Scientist: A phenylalanine ringed by nanobody side chains marks this site on a HalOD1 output domain-containing protein from Natrinema. Numbering runs sequentially along each chain, not by an antibody scheme.

The target is: MSKRVGPIEFDVETNTYRIRYDPQTISPSVAVISALEEITASDATDLPPLYGAIDPQGLDRLVRTTRYDAGARDIRISFQYQQWSISVFSAGRIEIQATDRPE

The starting nanobody is: QVQLVESGGGSVQAGGSLRLSCAASGSISNIILMGWFRQAPGKEREGVAALDVRYDTAYYADSVKGRFTVSLDNAKNTVYLQMNSLKPEDTALYYCAAMTYDPETRPSIFIFAYWGQGTQVTVSA

Predicted complex (target, then binder):
Amino acid sequence: MSKRVGPIEFDVETNTYRIRYDPQTISPSVAVISALEEITASDATDLPPLYGAIDPQGLDRLVRTTRYDAGARDIRISFQYQQWSISVFSAGRIEIQATDRPE
Amino acid sequence: QVQLVESGGGSVQAGGSLRLSCAASGSISNIILMGWFRQAPGKEREGVAALDVRYDTAYYADSVKGRFTVSLDNAKNTVYLQMNSLKPEDTALYYCAAMTYDPETRPSIFIFAYWGQGTQVTVSA
């Protein structure tokens, strides 16, 4: 099975997973779920629906619109998915915050 | 429950080496990452290194890259931190920690939930 997202990197100083994907190959909403599957070793069907946290079509449209706009900066779109803090960057990056909060 | 036991701390002169060990036991199948953290007196705890135990992939803080190496012995469920070219600035209490994910009990939380007691590393000039 071919890899849908790029290598997952973990930043120990910020407790942050960093993932790259190709927006021409997969949508940001799919890339988020694929990254979480890899991080957690879970199937997508075992994860809560993304729609409960953010409209997947809305996320995908925002990233696509930002990438199309010539001269646009690398824009961050951030949301909470369960207790994960997720940021999607218009340049094809995803950050997922691992928390060290107790409990 | 996961139990973590560190060992291998001690005192060395600058330029020396130490190897820390972190033996994991209990419900270890849910571990995603094994991490090493350190805390010097009067400073915040900081991440030093982490190992993705499924893919044997290591990550390092910039301050230790090229000097520290993390590795895994799957047969012993033990993670090692090889510390070379030690500096006085590396003096700290070193902790092993585990990040787990269990979809049945805590499906939405990414935390280092399990911690060892710490092992002291002292590097003299």
């Amino acid at each position: 099975m071919s890899k849908r997202v790029g290598p997952i990197e973990f930043d120990v100083e910020t407790n942050t997973y960093r993932i790259r994907y190709d927006p021409q190959t997969i949508s940001p909403s799919v890339a988020v779920i694929s990254a979480l599957e890899e991080i957690t070793a879970s199937d997508a069907t075992d994860l809560p629906p993304l729609y409960g946290a953010i409209d997947p079509q809305g996320l995908d449209r925002l990233v696509r619109t930002t990438r199309y706009d010539a001269g646009a900066r690398d824009i961050r779109i951030s949301f909470q998915y369960q207790q994960w803090s997720i940021s999607v960057f218009s340049a094809g990056r995803i950050e997922i915050q691992a928390t060290d909060r107790p409990e | 429950q996961v139990q973590l036991v560190e060992s291998g701390g001690g005192s060395v002169q600058a330029g020396g080496s130490l190897r820390l060990s972190c033996a994991a036991s209990g419900s270890i199948s849910n571990i995603i990452l094994m991490g090493w953290f350190r805390q010097a007196p009067g400073k915040e705890r900081e991440g030093v290194a982490a190992l993705d135990v499924r893919y044997d992939t290591a990550y390092y803080a910039d301050s230790v890259k090229g000097r520290f190496t993390v590795s895994l012995d799957n047969a012993k469920n033990t993670v090692y931190l090889q510390m070379n070219s030690l500096k006085p600035e590396d003096t700290a209490l070193y902790y092993c920690a585990a990040m787990t994910y269990d979809p049945e009990t805590r499906p939405s939380i990414f935390i280092f939930a399990y911690w060892g007691q710490g092992t002291q590393v002292t590097v003299s000039a």

Colleague: None of these binders has been made or assayed; all structures and outcomes are computed. That phenylalanine is the target's Phe10, on a strand. The binder's CDR3 also reaches a patch formed by target Tyr17, Ile39, Thr40 and Trp84.

Scientist: Do Y55K, F110I, I111D and F112Y together leave binding intact?

Colleague: No, they severely impair predicted binding. In the starting CDR3, Phe110 fills that patch, Ile111 lies against target Thr99 and Asp100, and Phe112 meets target Phe10. An aspartate near Asp100 might be repelled, but this candidate has no reliable pose, and no single edit can be blamed.

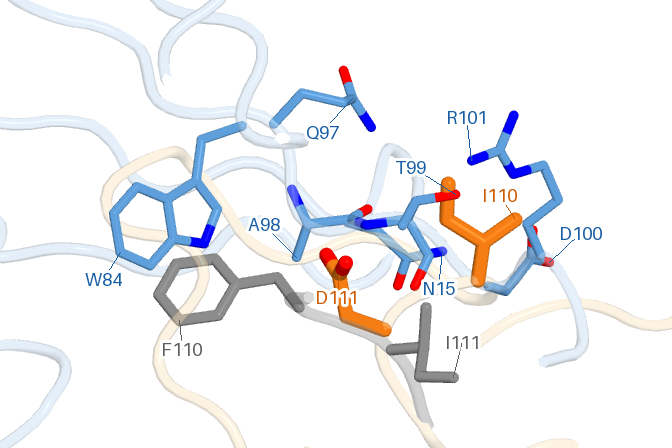
F110I and I111D are overlaid on the earlier pose near target Trp84, Thr99 and Asp100, with old side chains gray, new ones orange and target residues blue. These views use one predicted model apiece and draw its polar contacts as dashes; the text counts only contacts that most of the models share.

Scientist: Would Y59N with S108Q compromise the binder's hold?

Colleague: Yes, the predicted hold weakens. Tyr59 in CDR2 hydrogen-bonds to the target's Ile8 backbone and rests on Glu9 and Phe10, while binder Ser108 only grazes the target. The new pose is uncertain, but asparagine plausibly covers less of that strand than a ring does.

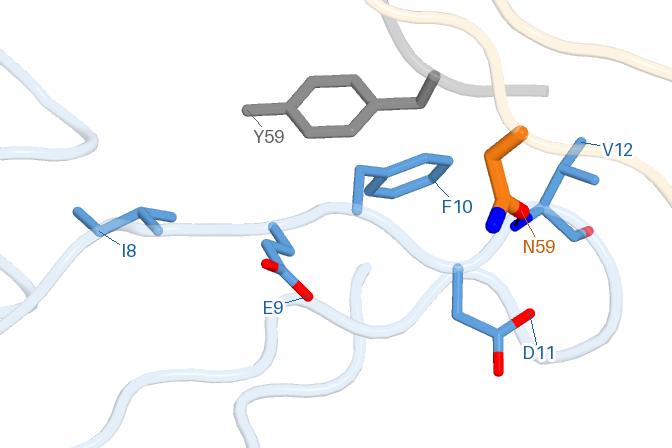
Y59N is shown with target Ile8, Glu9 and Phe10.

Scientist: Is the candidate with L33E, Y59F, F110H and I111V an improvement?

Colleague: No, it is a large predicted regression, with no dependable pose. Leu33 in CDR1 normally touches target Phe10, so this set puts a charge beside one hydrophobic surface and a polar histidine in the Trp84 patch. Either could be costly.

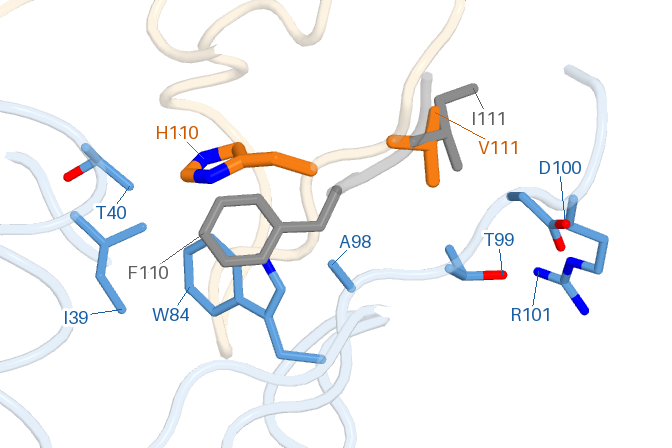
F110H and I111V are overlaid on the earlier pose near target Ile39, Trp84 and Thr99.

Scientist: Does R54I with F112S favour binding or disfavour it?

Colleague: It strongly disfavours it in the prediction. Arg54 in CDR2 hydrogen-bonds to the backbone of the target's helical Glu38 and Ile39, which an isoleucine side chain cannot do. Serine also removes a ring from beside target Phe10. Without a trustworthy pose, both explanations remain inferences.

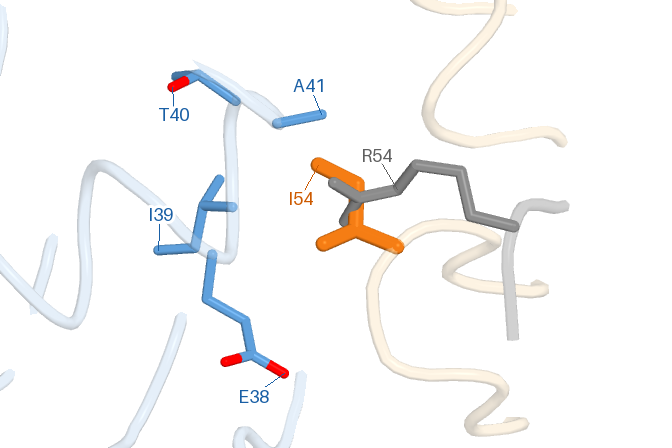
R54I is overlaid on the earlier pose beside target Glu38, Ile39 and Ala41.

Scientist: Does F110L alone leave binding intact?

Colleague: Yes, and it improves predicted binding. Leucine keeps the packing on target Tyr17, Ile39, Trp84 and Ala98, gives up Thr40, and gains a backbone-to-backbone hydrogen bond with Thr99. Binder Arg45 and Ser108 add hydrogen bonds to target Asp100 and Trp84, respectively. A smaller hydrophobic side chain may let CDR3 settle closer. This becomes the current lead.

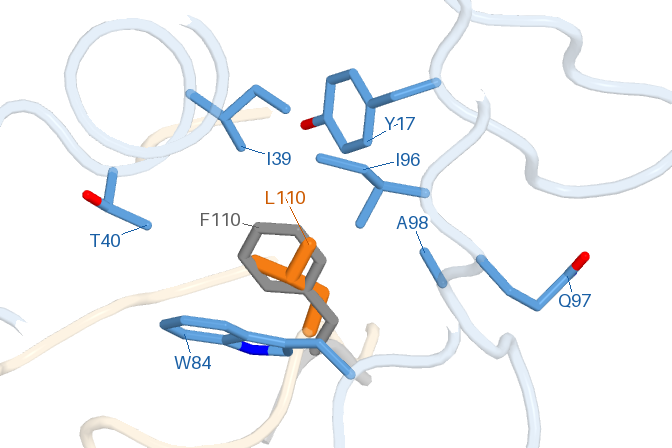
F110L is shown among target Tyr17, Ile39, Trp84 and Ala98.

Scientist: Would I32D, Y101L, S108H and I109D compromise that lead's hold?

Colleague: Yes, a much weaker hold is expected. Binder Ile32 sits on target Ile39, Tyr101 on target Thr40 and Trp84, and Ser108 and Ile109 along target Gln83. No convincing pose emerges, though burying aspartates in place of isoleucines is a likely penalty.

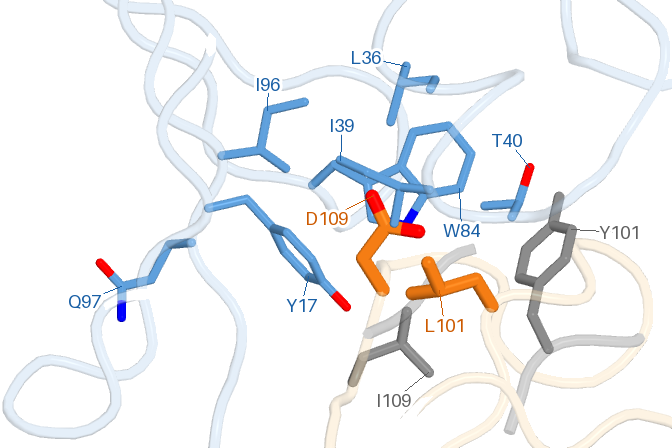
Y101L and I109D are overlaid on the earlier pose near target Ile39, Thr40 and Trp84.

Scientist: Does A50G represent an improvement?

Colleague: No, a predicted regression. The methyl of Ala50 in CDR2 presses against target Phe10, whereas glycine merely brushes Val12. Binder Met99 picks up contact with Phe10, apparently without making up the loss.

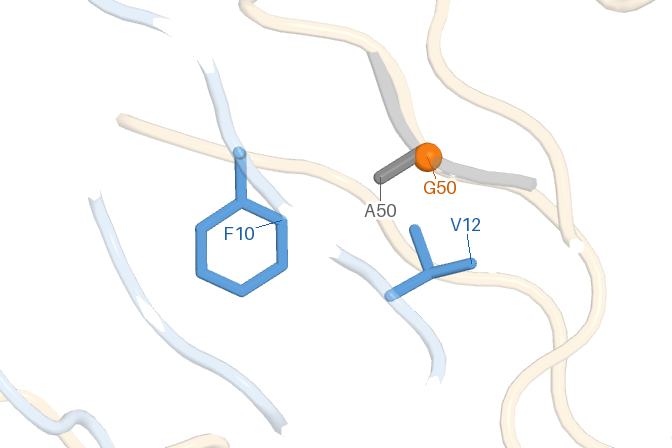
A50G is shown beside target Phe10 and Val12.

Scientist: Does M34L with F112W favour binding or disfavour it?

Colleague: It favours predicted binding. Binder Trp112 retains the contacts with target Phe10, Thr99 and Asp100 and adds a hydrogen bond to Asn15, plausibly through its indole NH. Binder Ile109 takes over contacts with target Trp84 from Tyr101 and Ser108. Binder position 34 has no steady contact either way, but could contribute indirectly. Both edits join the current lead.

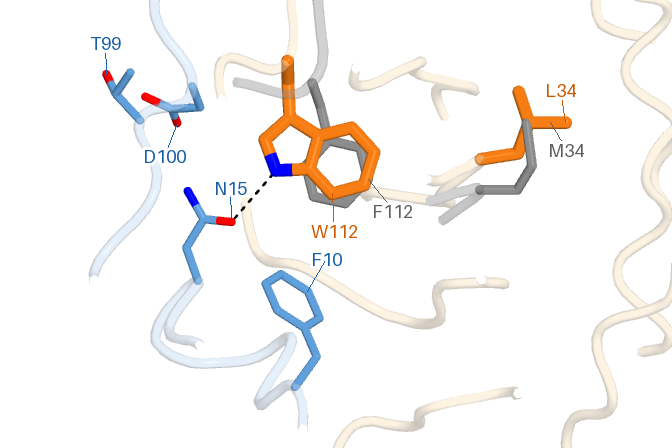
F112W and M34L are shown with target Phe10, Asn15, Thr99 and Asp100.

Scientist: Do P107T and S108L leave binding intact?

Colleague: No, they impair it in the model. In CDR3, Thr107 only skims target Gln83, and Leu108 loses serine's faint contacts without finding a partner. Removing proline may loosen the loop, but the contacts explain little.

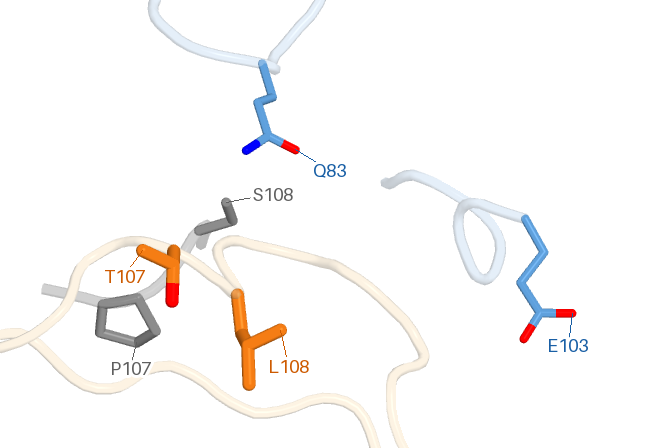
S108L and P107T are shown near target Gln83 and Glu103.

Scientist: Would I32V, R54L, Y101I and L110R compromise the hold?

Colleague: Yes, the computed hold is far weaker, and the pose is unresolved. The edits remove the hydrogen-bonding side chains of binder Arg54 and Tyr101, and put a charge where Leu110 meets target Trp84 and Ala98. Any of these could hurt.

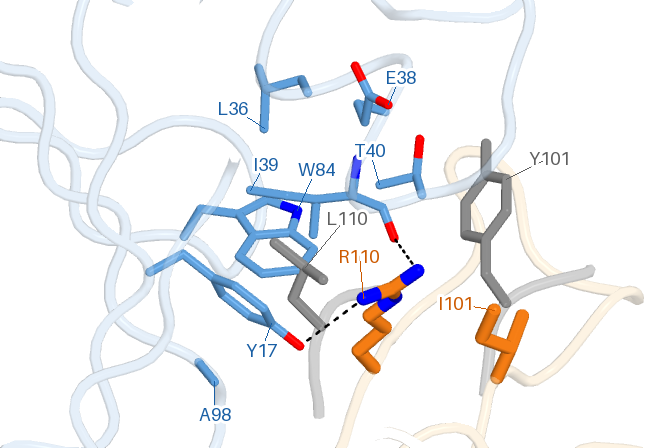
L110R and Y101I are shown with target Tyr17, Thr40, Trp84 and Ala98.

Scientist: Is S108G with I111S an improvement?

Colleague: No, predicted binding is about the same. Binder Ser111 gives up isoleucine's packing on target Gln83, Thr99 and Glu103, while Gly108 gains a backbone hydrogen bond with target Gln83. Neighbouring gains and losses seem to cancel, and the current lead stays.

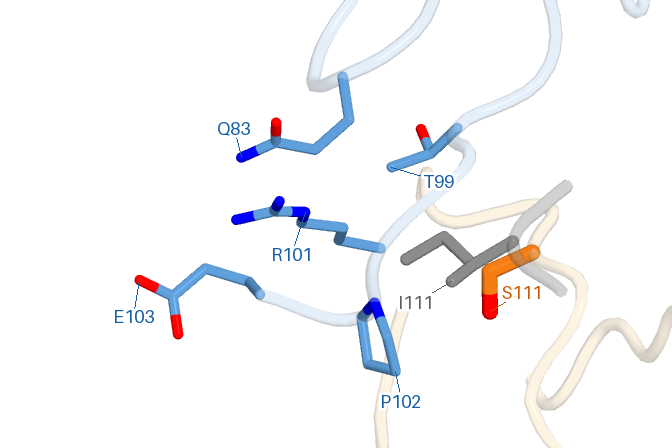
I111S is shown near target Gln83, Thr99 and Glu103.

Scientist: Does A50G with I109L favour binding or disfavour it?

Colleague: It heavily disfavours modelled binding. Glycine again loses target Phe10. Binder Leu109 lies on target Gln82 and Gln83, abandoning the packing and backbone bond with Trp84. That shift may add to the cost, though leucine is not examined alone.

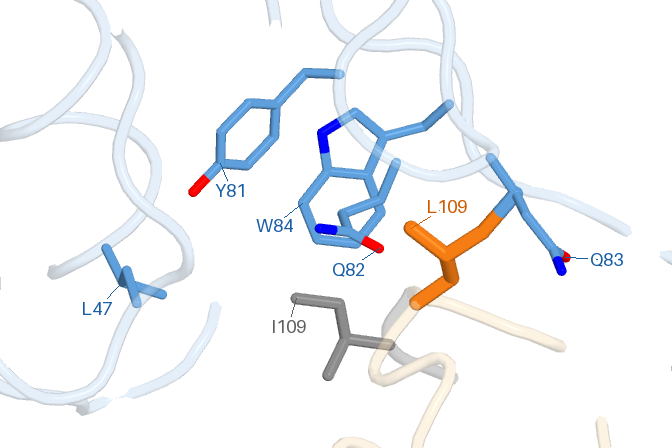
I109L is shown with target Gln82, Gln83 and Trp84.

Scientist: Do A50M and R106L leave binding intact?

Colleague: No, predicted binding falls sharply. Binder Met50 reaches both target Phe10 and Val12, so extra contact is not enough. Methionine may crowd a space suited to alanine, or losing binder Arg106 may remove an attraction to target Asp46, which it lightly touches.

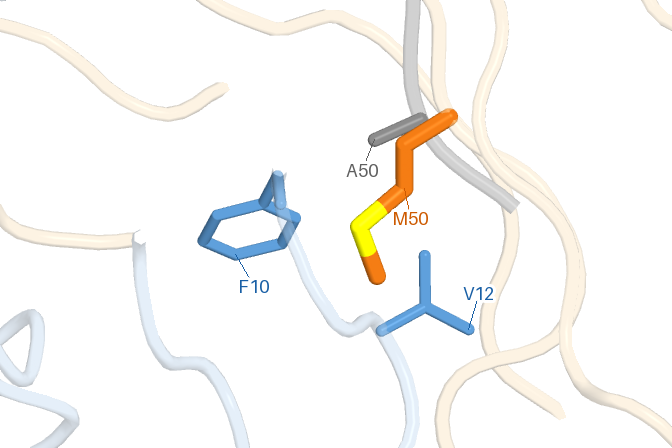
A50M is shown beside target Phe10 and Val12.

Scientist: Would I109K compromise the hold?

Colleague: Unlikely; the predicted hold stays about the same. Binder Lys109 trades target Trp84 for Gln83, while binder Tyr101 returns to Trp84, perhaps compensating. Lysine can pack with its long stem and leave its charge in water. The current lead is unchanged.

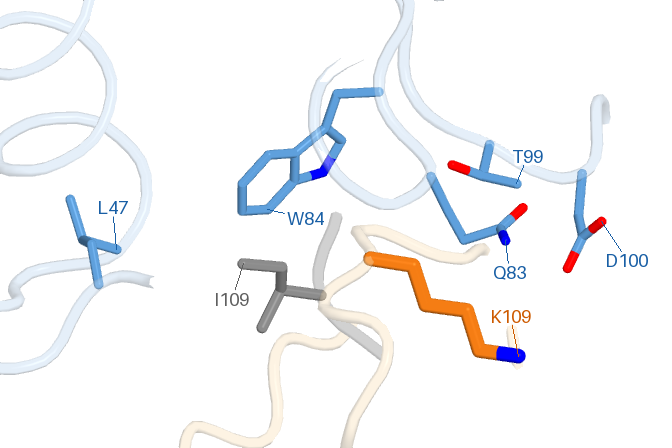
I109K is shown near target Gln83 and Trp84.

Scientist: Do Y55Q, Y59R, Y101H and W112Y amount to an improvement?

Colleague: No, a steep predicted regression, with no credible pose. Binder Tyr59 and Trp112 both flank target Phe10, and Tyr101 covers target Thr40 and Ser42. Replacing these rings together probably disturbs the fit in both regions.

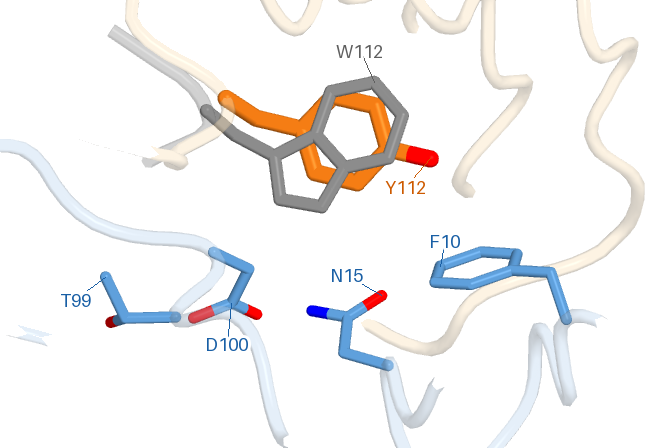
W112Y is shown with target Phe10, Asn15 and Asp100.

Scientist: Does Y101L alone favour binding or disfavour it?

Colleague: It disfavours it, by the prediction. Leucine keeps target Thr40 but loses Ser42 and the hydrogen bond to the Asp46 backbone. This polar rim seems to suit tyrosine's reach and hydroxyl.

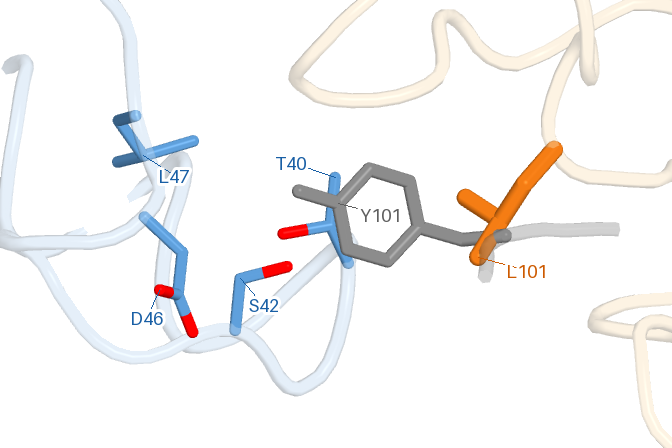
Y101L is shown beside target Thr40, Ser42 and Asp46.

Scientist: Does L110M leave binding intact?

Colleague: No, it impairs computed binding. Methionine touches target Tyr17, Ile39 and Trp84, but loses Ala98 and the backbone bond with Thr99. Binder Ile109 also lets go of Trp84. Leucine's compact, branched shape may position the backbone better than either methionine or phenylalanine.

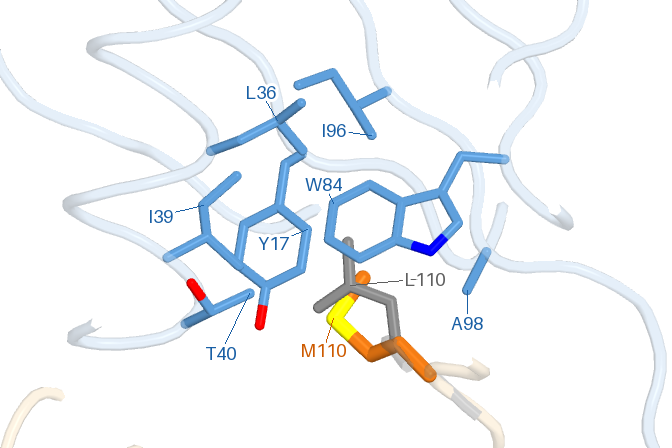
L110M is shown among target Tyr17, Ile39, Trp84 and Ala98.

Scientist: Would M99L, S108L, I109K and I111A compromise the hold?

Colleague: Unlikely; the hold is predicted to tighten, making this the current lead. Binder Leu108 now nestles against target Pro48, Gln82 and Trp84, with backbone hydrogen bonds to Gln82 and Gln83. Binder Leu99 meets target Tyr17, Pro107 and Lys109 lie along target Gln83, and Ala111 makes only faint contact. S108L fares poorly alongside P107T, and I109K alone is neutral, so the gain probably depends on the surrounding loop.

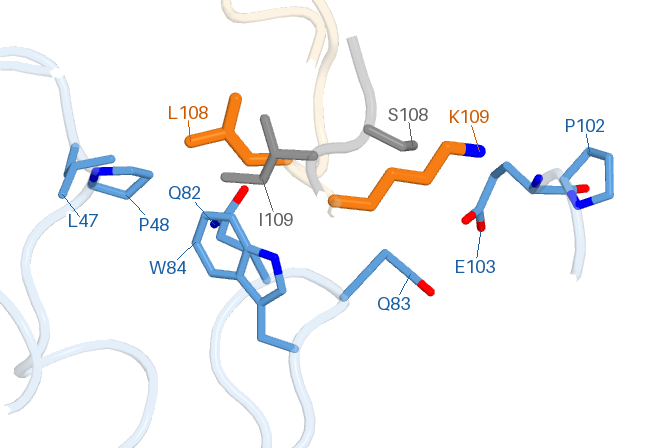
S108L and I109K are shown with target Pro48, Gln82, Gln83 and Trp84.

Scientist: Which design comes out best overall?

Colleague: That one, carrying M34L, M99L, S108L, I109K, F110L, I111A and F112W. Its predicted binding is far better than the starting nanobody's, with moderate confidence in the interface.

Its sequence is: QVQLVESGGGSVQAGGSLRLSCAASGSISNIILLGWFRQAPGKEREGVAALDVRYDTAYYADSVKGRFTVSLDNAKNTVYLQMNSLKPEDTALYYCAALTYDPETRPLKLAWAYWGQGTQVTVSA

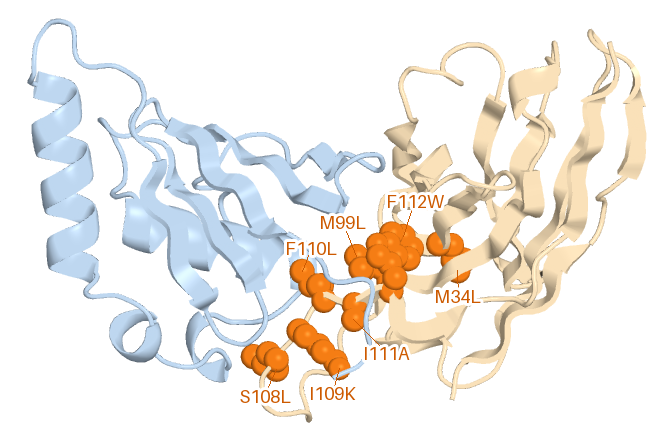
The final complex shows the target in pale blue and the binder in pale orange, with side chains that differ from the start as orange spheres.

Scientist: What does this target want from a binder?

Colleague: The predictions favour hydrophobic cover around target Phe10, from binder Leu33, a small Ala50, an aromatic Tyr59 and Trp112, which also bonds to target Asn15. At the target's Tyr17, Ile39 and Trp84 patch, they favour leucine at binder position 110, with its backbone paired to target Thr99. Binder Leu99 and Leu108 extend that packing in the loop that keeps Pro107. At the rim, they favour hydrogen-bonding side chains, binder Arg54 and Tyr101.

Binder positions 109 and 111 are more forgiving, accepting lysine and small residues respectively. The predictions argue against glycine at 50, leucine at 101 and methionine at 110. Less certainly, since the edits come in groups, they also discourage bulk at 50, stripping the rings around target Phe10, and placing charges against either hydrophobic surface.